# Tuning a nanobody against a bacterial ACT domain protein

The target is an amino acid-binding ACT domain-containing protein from Alteromonadaceae, and the sequence here may cover just one domain.

Target: MTHTINLIAQSRPETMERVLRVVRHRGFALNAVEMKNCDQSNTVNIQLTVSGERPISNLEHQLKKLYDVTELELNSALSQSAVAMNA

Starting nanobody: QVQLQESGGGLVQAGGSLRLSCTVSGRTSGYYYTGWFRQAAGKGREFVAAMLWDFGTTYHTDSVKGRFTISKDSAKNTMYLQMNSLKPEDTAVYYCAHLSSLSGKYDESRYDNWGQGTQVTVSS

A model of the two together, with the target as the first chain:
């Protein structure tokens, strides 16, 4: 089952490494990662695409516990629409 | 601080097409939803579509899937709603709105900034 996780975190050198370490420790396959910095707020926006048969709630809860992560949204494959095309 | 301005509404025949625009100012980039809602006369405001700006991920209500397409022009900070195969029941005031959180994209009460609305009228 494929899940999309959107998160907002403080932009620190170790932030992405910590996020990816949690994905690995929870045993999910990492299918895609996108990251965009926001210089004005000193935050980083991260979109993870992960897959696995394990309960996704465990990954969600562990990512929420990371000090740097301030917001997180989980979307499953059933709720995901097509990516918007740029005009 | 975030300001939104809709344009592109009007009168159109059933089966026709219309493109709405929503220009967003006061935010240069960021992780947020920009959404379209609509309100028919005498009814509450209902969710139509939303886009997670930075990544272009989109969500549509079931009644408009396949007919409405949300897109953006990042250089102009403008979101579009392309409405095809319009039906009289699509007649409403269309609003764009901004949500500065990752949760609540379907929930009107979670959106913190709204445009003035633009009328779309679909005649039979």
């Amino acid at each position: 089952m494929t899940h999309t996780i959107n998160l907002i975190a403080q932009s620190r050198p170790e932030t992405m490494e910590r996020v990816l370490r949690v994905v690995r420790h929870r045993g999910f396959a990492l299918n895609a990662v996108e990251m965009k910095n926001c210089d004005q707020s000193n935050t980083v926006n991260i979109q993870l695409t992960v897959s696995g048969e394990r309960p996704i709630s465990n990954l969600e809860h562990q990512l929420k516990k990371l000090y740097d992560v301030t917001e997180l949204e989980l979307n499953s494959a059933l709720s995901q629409s097509a990516v918007a095309m740029n005009a | 601080q975030v300001q939104l301005q809709e344009s592109g509404g009007g009168l159109v025949q059933a089966g026709g097409s219309l493109r709405l625009s929503c220009t967003v100012s006061g935010r240069t980039s960021g992780y947020y939803y920009t959404g379209w809602f609509r309100q028919a006369a005498g009814k509450g405001r209902e969710f139509v579509a939303a886009m997670l700006w930075d990544f272009g991920t989109t969500y549509h209500t079931d009644s408009v899937k396949g007919r409405f397409t949300i897109s953006k022009d990042s250089a102009k900070n403008t979101m579009y709603l392309q409405m095809n195969s319009l039906k009289p029941e699509d007649t409403a005031v269309y609003y764009c709105a901004h949500l500065s959180s990752l949760s609540g994209k379907y929930d009107e009460s979670r959106y913190d900034n709204w445009g003035q609305g633009t009328q779309v009228t679909v005649s039979s």

The site spans the target's strand residues N6–I8, E34–K36, N45–Q47, E71–E73 and N75, beside a loop at S79–S81. Numbering runs sequentially along each chain rather than following an antibody scheme.

Every structure and outcome here is computed, not measured in an assay. Each step makes substitutions in the template, the best nanobody so far, and compares the variant with it.

## Step 1: W53L and L102I

Problem: W53 in CDR2 has no lasting target contact. L102 in CDR3 rests on target N6, L7, I8, E71 and L72. If we keep only predicted improvements, does W53L with L102I qualify?

Solution: It qualifies; predicted binding rises, and this becomes the template. I102 retains the backbone hydrogen bond to target E71 but leaves L7, while L53 makes no lasting contact. The nanobody shifts, bringing its S103 and G104 onto target E73 and loosening its Y31. The new seating may help, but neither substitution can claim the credit alone.

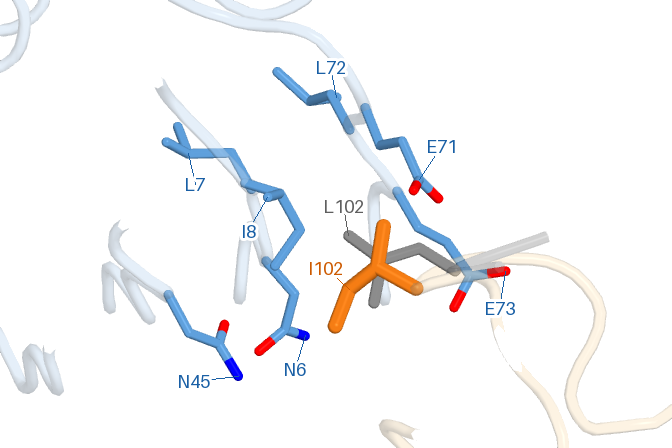
L102I beside target N6, I8, E71 and L72, with the old side chain gray, the new one orange and target residues blue. Dashes in these pictures mark polar contacts in a single prediction; a bond that most other predictions lack is treated as absent in the text.

## Step 2: G104E

Problem: The backbone of CDR3's G104 hydrogen-bonds to target E73. Briefly, what does G104E do to binding?

Solution: It impairs predicted binding, so glycine stays. The backbone bond survives. Perhaps the new acid repels target E73, or the loop needs glycine's flexibility.

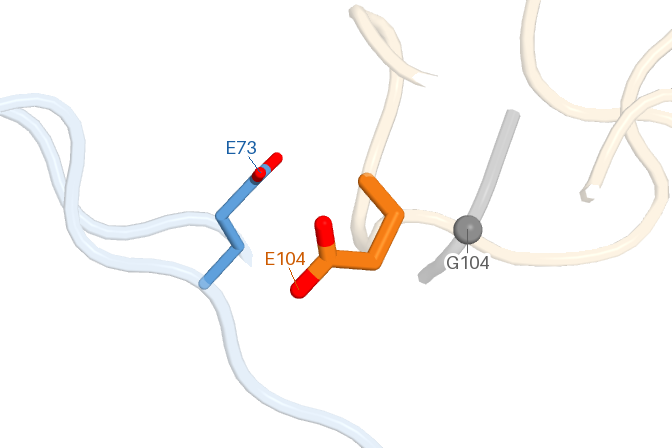
G104E beside target E73.

## Step 3: L52S

Problem: L52 in CDR2 only grazes target N6, N45 and Q47. What happens to binding in the L52S variant?

Solution: It likely goes up, and L52S joins the template. Serine makes no lasting contact itself, but the nanobody repositions so that its Y32 meets target N45 and its I102 reaches target L7. Removing bulk may let these neighbors settle in.

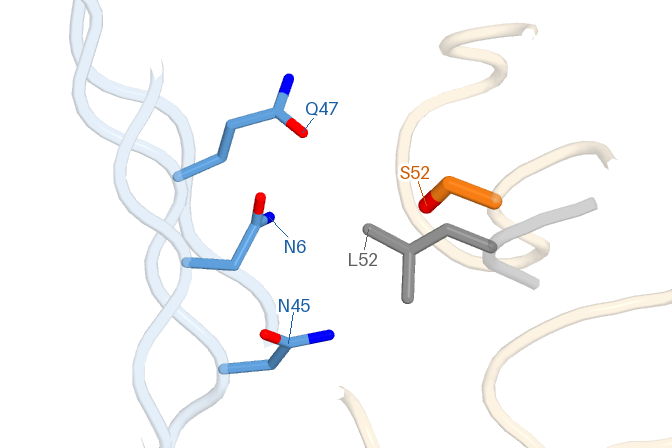
L52S near target N6, N45 and Q47.

## Step 4: Y59L and I102K

Problem: CDR2's Y59 lies against target N75 and Q80, while I102 covers target N6–I8, E71 and L72. Are Y59L and I102K likely to make the nanobody stickier?

Solution: No, likely far less sticky, and the template stands. No reliable binding arrangement emerges. Lysine may be a poor match for a partly greasy patch, though losing the tyrosine ring could also matter.

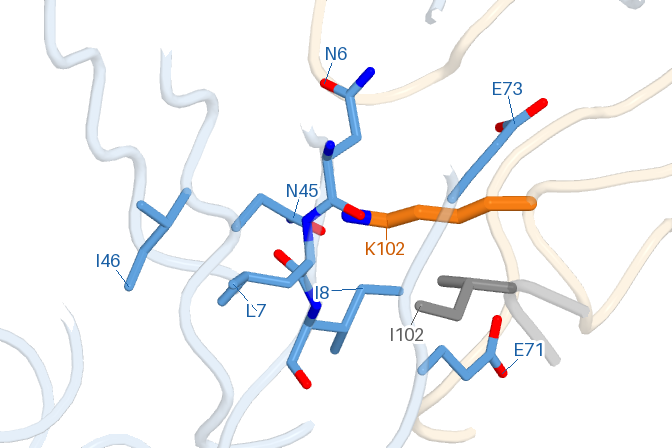
I102K near target N6, L7, I8 and E71.

## Step 5: F55T and T58W

Problem: In CDR2, F55 spreads across target E34–K36 and N45–Q47, while T58 brushes target S81. Say we engineer in F55T and T58W: gain, loss or no real change?

Solution: A large predicted loss, so both are dropped. The complex becomes too uncertain to read. Threonine probably cannot cover the ring's footprint, and tryptophan may add crowding.

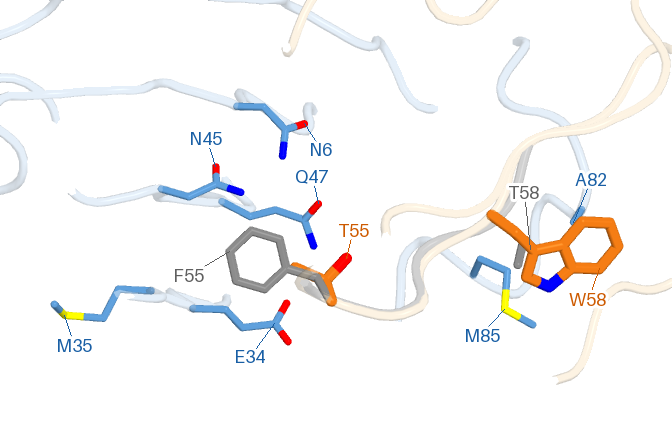
F55T and T58W laid onto the earlier design's pose, near target E34, M35, Q47 and A82.

## Step 6: L99S and R110K

Problem: Neither L99 nor R110, both in CDR3, consistently touches the target. Rank L99S with R110K against the template: which binds more strongly?

Solution: The template, by a wide predicted margin. The variant finds no convincing placement. Direct contacts do not explain this, though either residue might support the loop's shape.

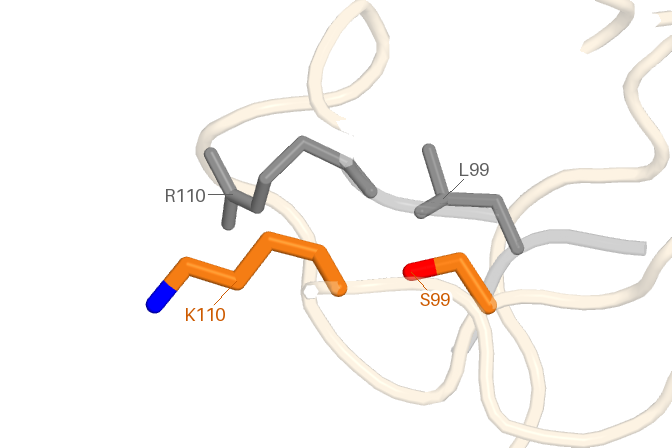
L99S and R110K, with no target residue close enough to draw.

## Step 7: S103R

Problem: CDR3's S103 sits against target E73. With budget only for better binders, does S103R make the cut?

Solution: It doesn't; predicted binding is about flat, and the template is unchanged. The nanobody shifts and arginine lies against target L72, apparently trading one contact for another without forming a salt bridge.

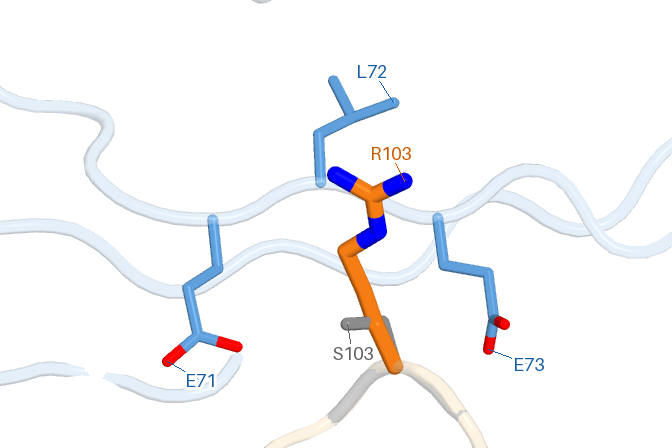
S103R beside target E71, L72 and E73.

## Step 8: T58I and S103H

Problem: T58 skims target S81, and S103 touches target E73. In short, how do T58I and S103H affect binding?

Solution: They sharply impair predicted binding and are discarded. I58 only grazes the target's Q80–V83 stretch. H103 hydrogen-bonds to the backbone of target L72, but the nanobody moves, and its S101 and I102 lose their hydrogen bonds to target E71. Those may be worth more than the bonds gained.

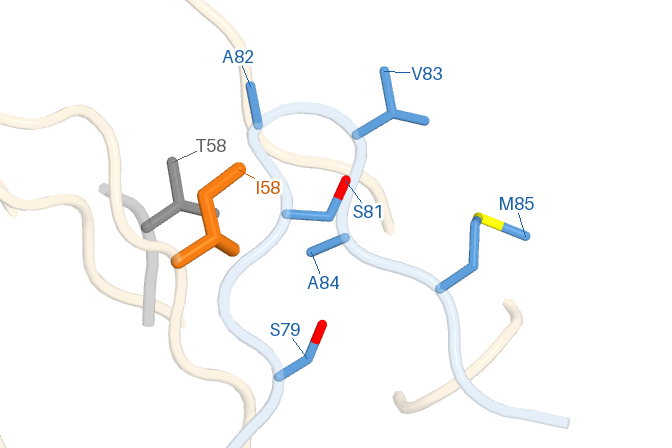
T58I near target S81, A82 and V83.

## Step 9: S103R and D112V

Problem: S103 still rests on target E73, while CDR3's D112 has no regular target contact. What happens to binding with S103R plus D112V?

Solution: It likely goes up, and both enter the template. R103 again lies against target L72, and V112 makes no lasting contact. Since S103R alone was neutral, D112V appears to make the difference, at least alongside arginine. The contacts don't show why; removing a negative charge might suit this glutamate-bearing site.

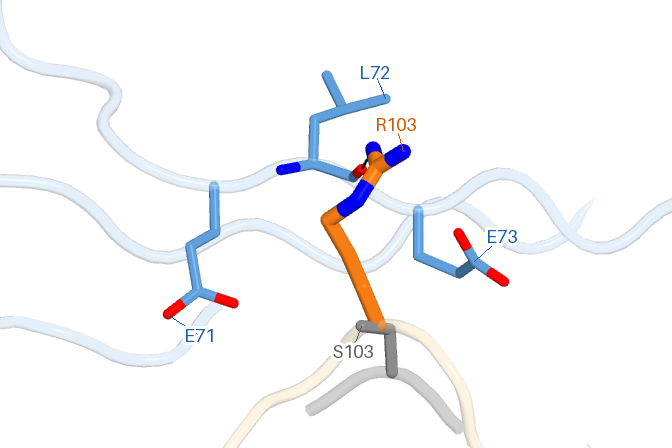
S103R beside target E71, L72 and E73.

## Step 10: Y32F and Y59E

Problem: CDR1's Y32 leans on target I8 and N45, and Y59 on target N75. Should we expect Y32F with Y59E to be stickier?

Solution: No, we should expect much weaker binding, so both tyrosines stay. F32 trades target I8 for N6, and E59 loses contact. As the nanobody shifts, its Y33 gains hydrogen bonds, but F55 leaves target K36 and K105 loses its bond to target N75. The damage seems to spread across the interface.

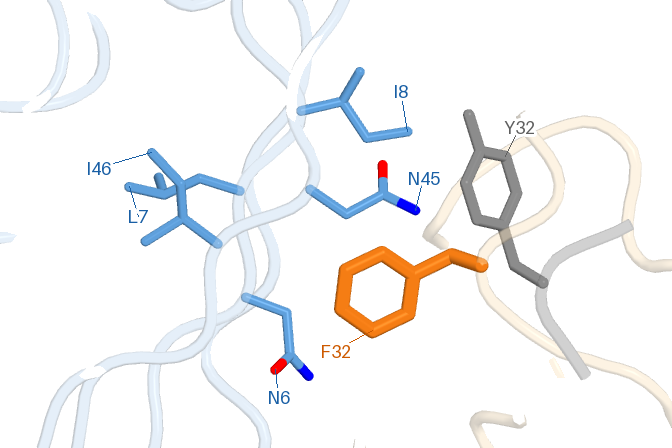
Y32F near target N6, I8 and N45.

## Step 11: F55W and Y59N

Problem: F55 covers target E34–K36 and N45–Q47, and Y59 touches target N75. Suppose we introduce F55W and Y59N: gain, loss or little change?

Solution: A large modelled loss, and the template holds. Tryptophan reaches the same residues as phenylalanine, but N59 disengages. The shifted nanobody loses hydrogen bonds from T57 to target Q47 and from K105 to target N75. Either the bigger ring or the missing tyrosine could be responsible.

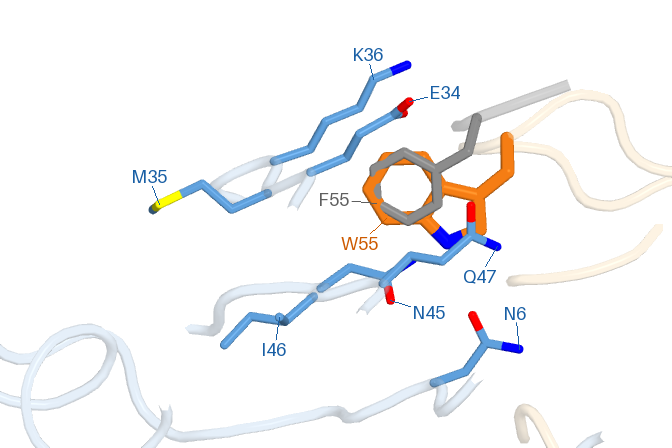
F55W against target E34–K36 and N45–Q47.

## Step 12: Y106N

Problem: Y106 in CDR3 makes only glancing contact with target N75. Which binds more strongly, Y106N or the template?

Solution: Neither; they look equivalent in the prediction, so the template stays. N106 makes no lasting contact, while the nanobody's R103 gains a salt bridge to target E73 without a net benefit. This tyrosine seems dispensable.

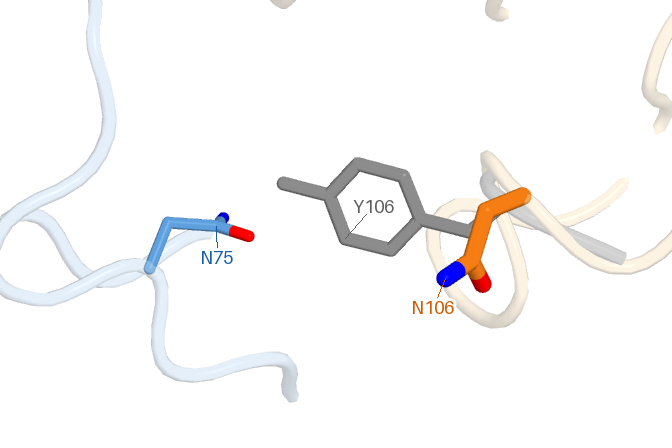
Y106N near target N75.

## Step 13: D54N and F55M

Problem: CDR2's D54 touches target K36 and hydrogen-bonds to target N45, beside F55's broad footprint. If only gains earn a place, does D54N with F55M qualify?

Solution: It doesn't; predicted binding drops steeply, with no dependable docking position. The pair removes both a negative charge near target K36 and a flat ring, and either loss may matter.

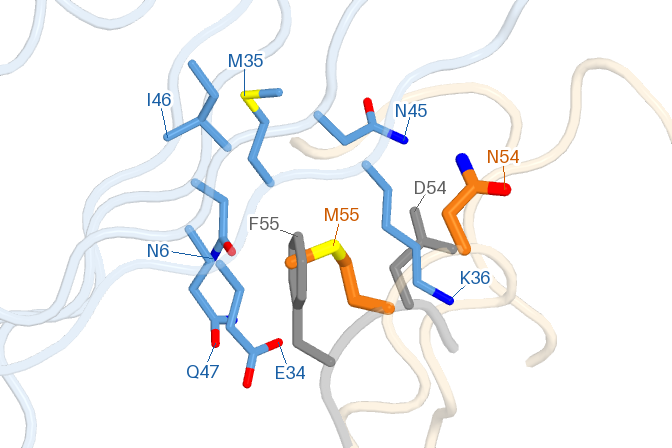
D54N and F55M near target E34–K36 and N45–Q47.

## Step 14: D54T and T58L

Problem: D54 engages target K36 and N45, while T58 lightly touches target S79 and Q80. Briefly, what do D54T and T58L do?

Solution: They greatly impair predicted binding and are set aside. T54 bonds to target K36 through its backbone but lacks aspartate's hydrogen bond to N45. L58 remains peripheral. The nanobody's Y32 also leaves target N45 and its F55 leaves M35, suggesting a looser fit.

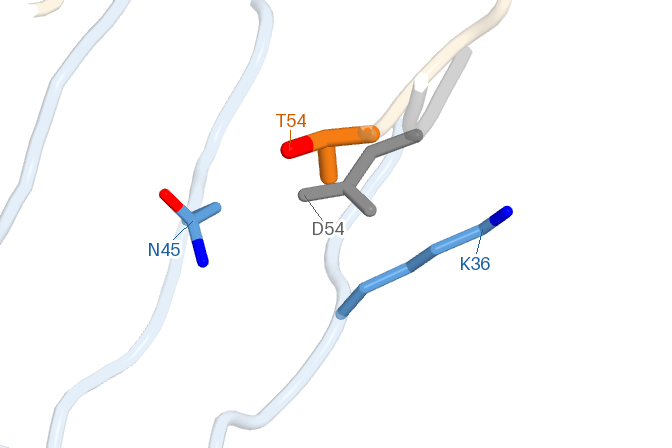
D54T beside target K36 and N45.

## Step 15: D54S and F55H

Problem: Together, D54 and F55 cover target E34–K36 and N45–Q47. What becomes of binding with D54S and F55H?

Solution: It likely falls a long way, so the template is kept. The variant cannot be placed with confidence. Histidine's smaller, more polar ring may substitute poorly for phenylalanine, but the lost aspartate clouds that reading.

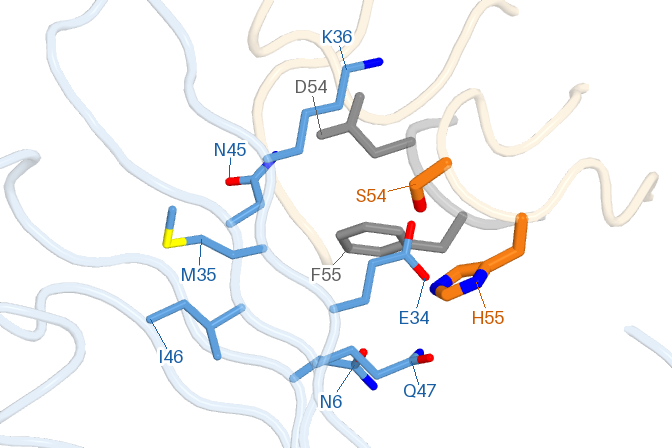
D54S and F55H near target E34–K36 and N45–Q47.

## Step 16: Y33F and I102T

Problem: CDR1's Y33 just brushes target N6, while I102 sits on target N6–I8, E71 and L72. Is Y33F with I102T likely to be stickier?

Solution: No, likely much less sticky, and neither is kept. There is no trustworthy model of the complex. Threonine branches like isoleucine but offers less hydrophobic surface, a plausible cause, though Y33F may contribute.

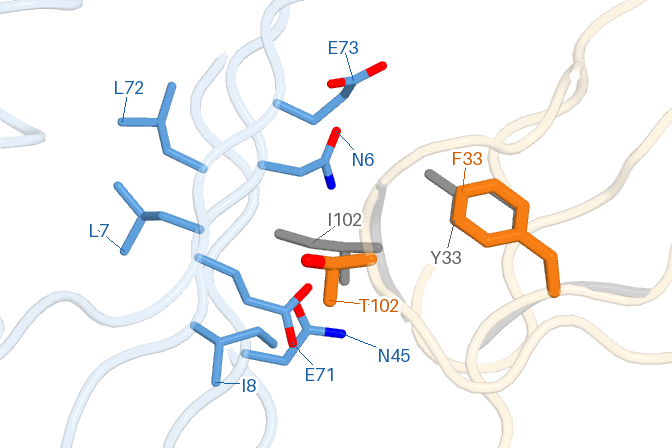
I102T and Y33F laid onto the earlier design's pose, near target N6–I8 and E71–E73.

## Step 17: Y59V

Problem: Y59 rests against target N75. Say we make Y59V: gain, loss or no real change?

Solution: A predicted loss, so tyrosine remains. Valine loses the contact, the nanobody shifts, and its K105 no longer hydrogen-bonds to target N75. That bond also vanished in the Y59E and Y59N variants, suggesting the ring helps hold this edge in place.

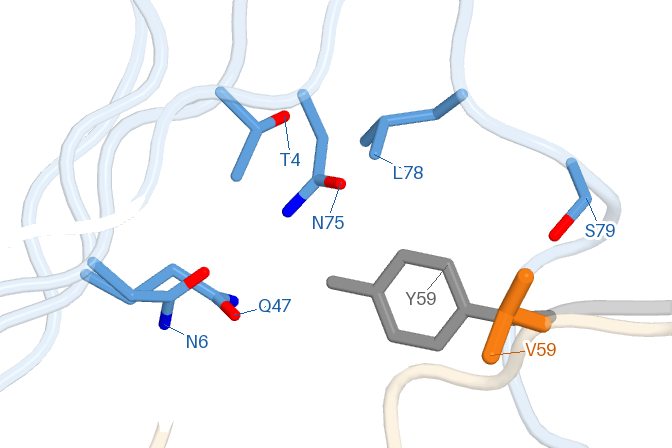
Y59V near target N6, Q47 and N75.

## Step 18: F55N

Problem: F55 bridges the target's E34–K36 and N45–Q47 strands. How does F55N rank against the template?

Solution: The template is predicted to bind far more strongly and is retained. The variant has no credible bound position. This substitution isolates position 55, and suggests that a small amide cannot replace the ring's broad packing.

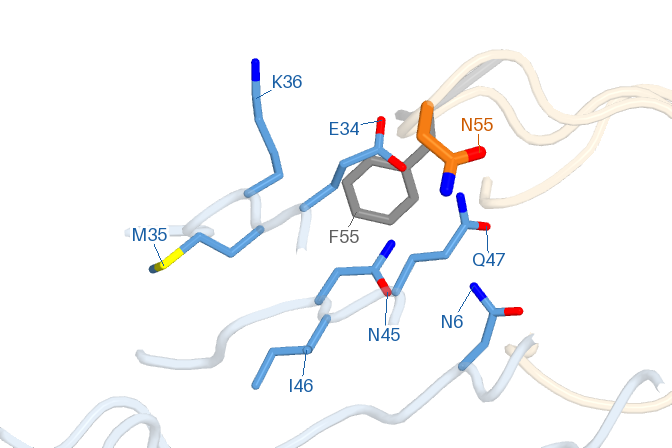
F55N laid onto the earlier design's pose, near target E34–K36 and N45–Q47.

## Step 19: R103T and K105S

Problem: In CDR3, R103 touches target L72, while K105 forms a salt bridge with target E73 and a hydrogen bond with N75. On a budget for improvements only, does R103T with K105S qualify?

Solution: It doesn't; predicted binding plunges. The nanobody shifts, T103 only skims target E71–E73, and S105 loses contact. A new hydrogen bond from Y59 to target N75 fails to compensate. Losing the lysine is the likelier cause, since position 103 tolerated serine earlier, but it is not tested alone.

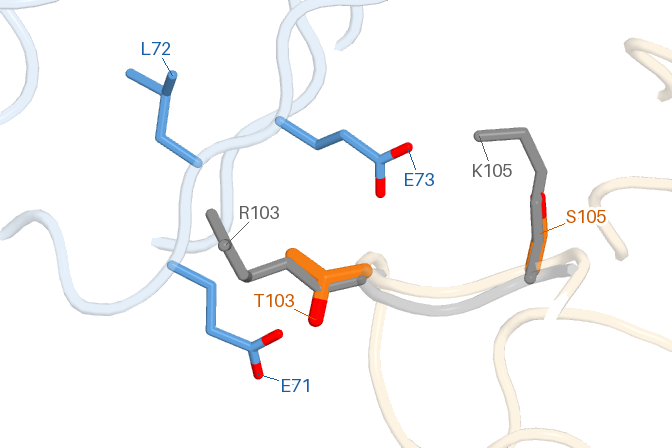
R103T and K105S near target E71–E73, with the old binder laid onto the new pose.

## The resulting design

The best design is the template from step 9, carrying L52S, W53L, L102I, S103R and D112V. It has a confidently modelled interface and is predicted to bind far better than the starting nanobody.

Final nanobody: QVQLQESGGGLVQAGGSLRLSCTVSGRTSGYYYTGWFRQAAGKGREFVAAMSLDFGTTYHTDSVKGRFTISKDSAKNTMYLQMNSLKPEDTAVYYCAHLSSIRGKYDESRYVNWGQGTQVTVSS

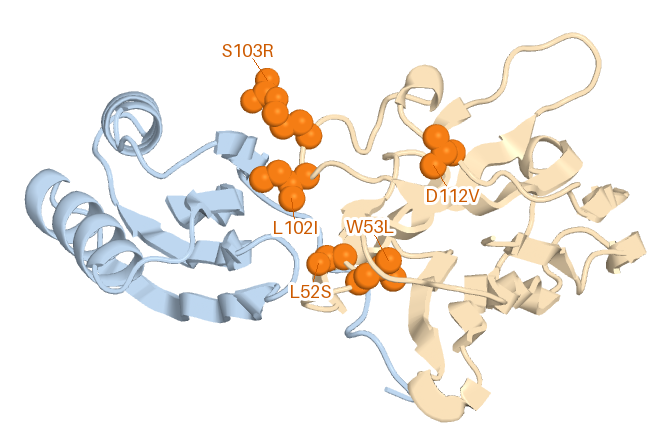
The whole final complex, target pale blue and binder pale orange, with side chains that differ from the start as orange spheres.

## What this target wants

In CDR2, the predictions favor phenylalanine at 55 across the target's E34–K36 and N45–Q47 strands, and tyrosine at 59 against target N75. Single substitutions support both. Around them, D54 and Y32 engage target N45 and T57 hydrogen-bonds to target Q47, while serine suits position 52 better than leucine.

In CDR3, they favor hydrophobic isoleucine at 102 over target N6–I8 and L72, hydrogen bonds from S101 and the I102 backbone to target E71, glycine at 104, and positively charged K105 reaching target E73 and N75. Position 103 accepts serine or arginine, 106 tolerates asparagine, and valine at 112 appears helpful alongside R103.

The predictions argue against shrinking the rings at 55 and 59 or placing an acid at 104. Polar residues at 102, replacements for D54 or K105, bulkier residues at 58, and changes at 99 and 110 also look risky, though each was tried only in combination.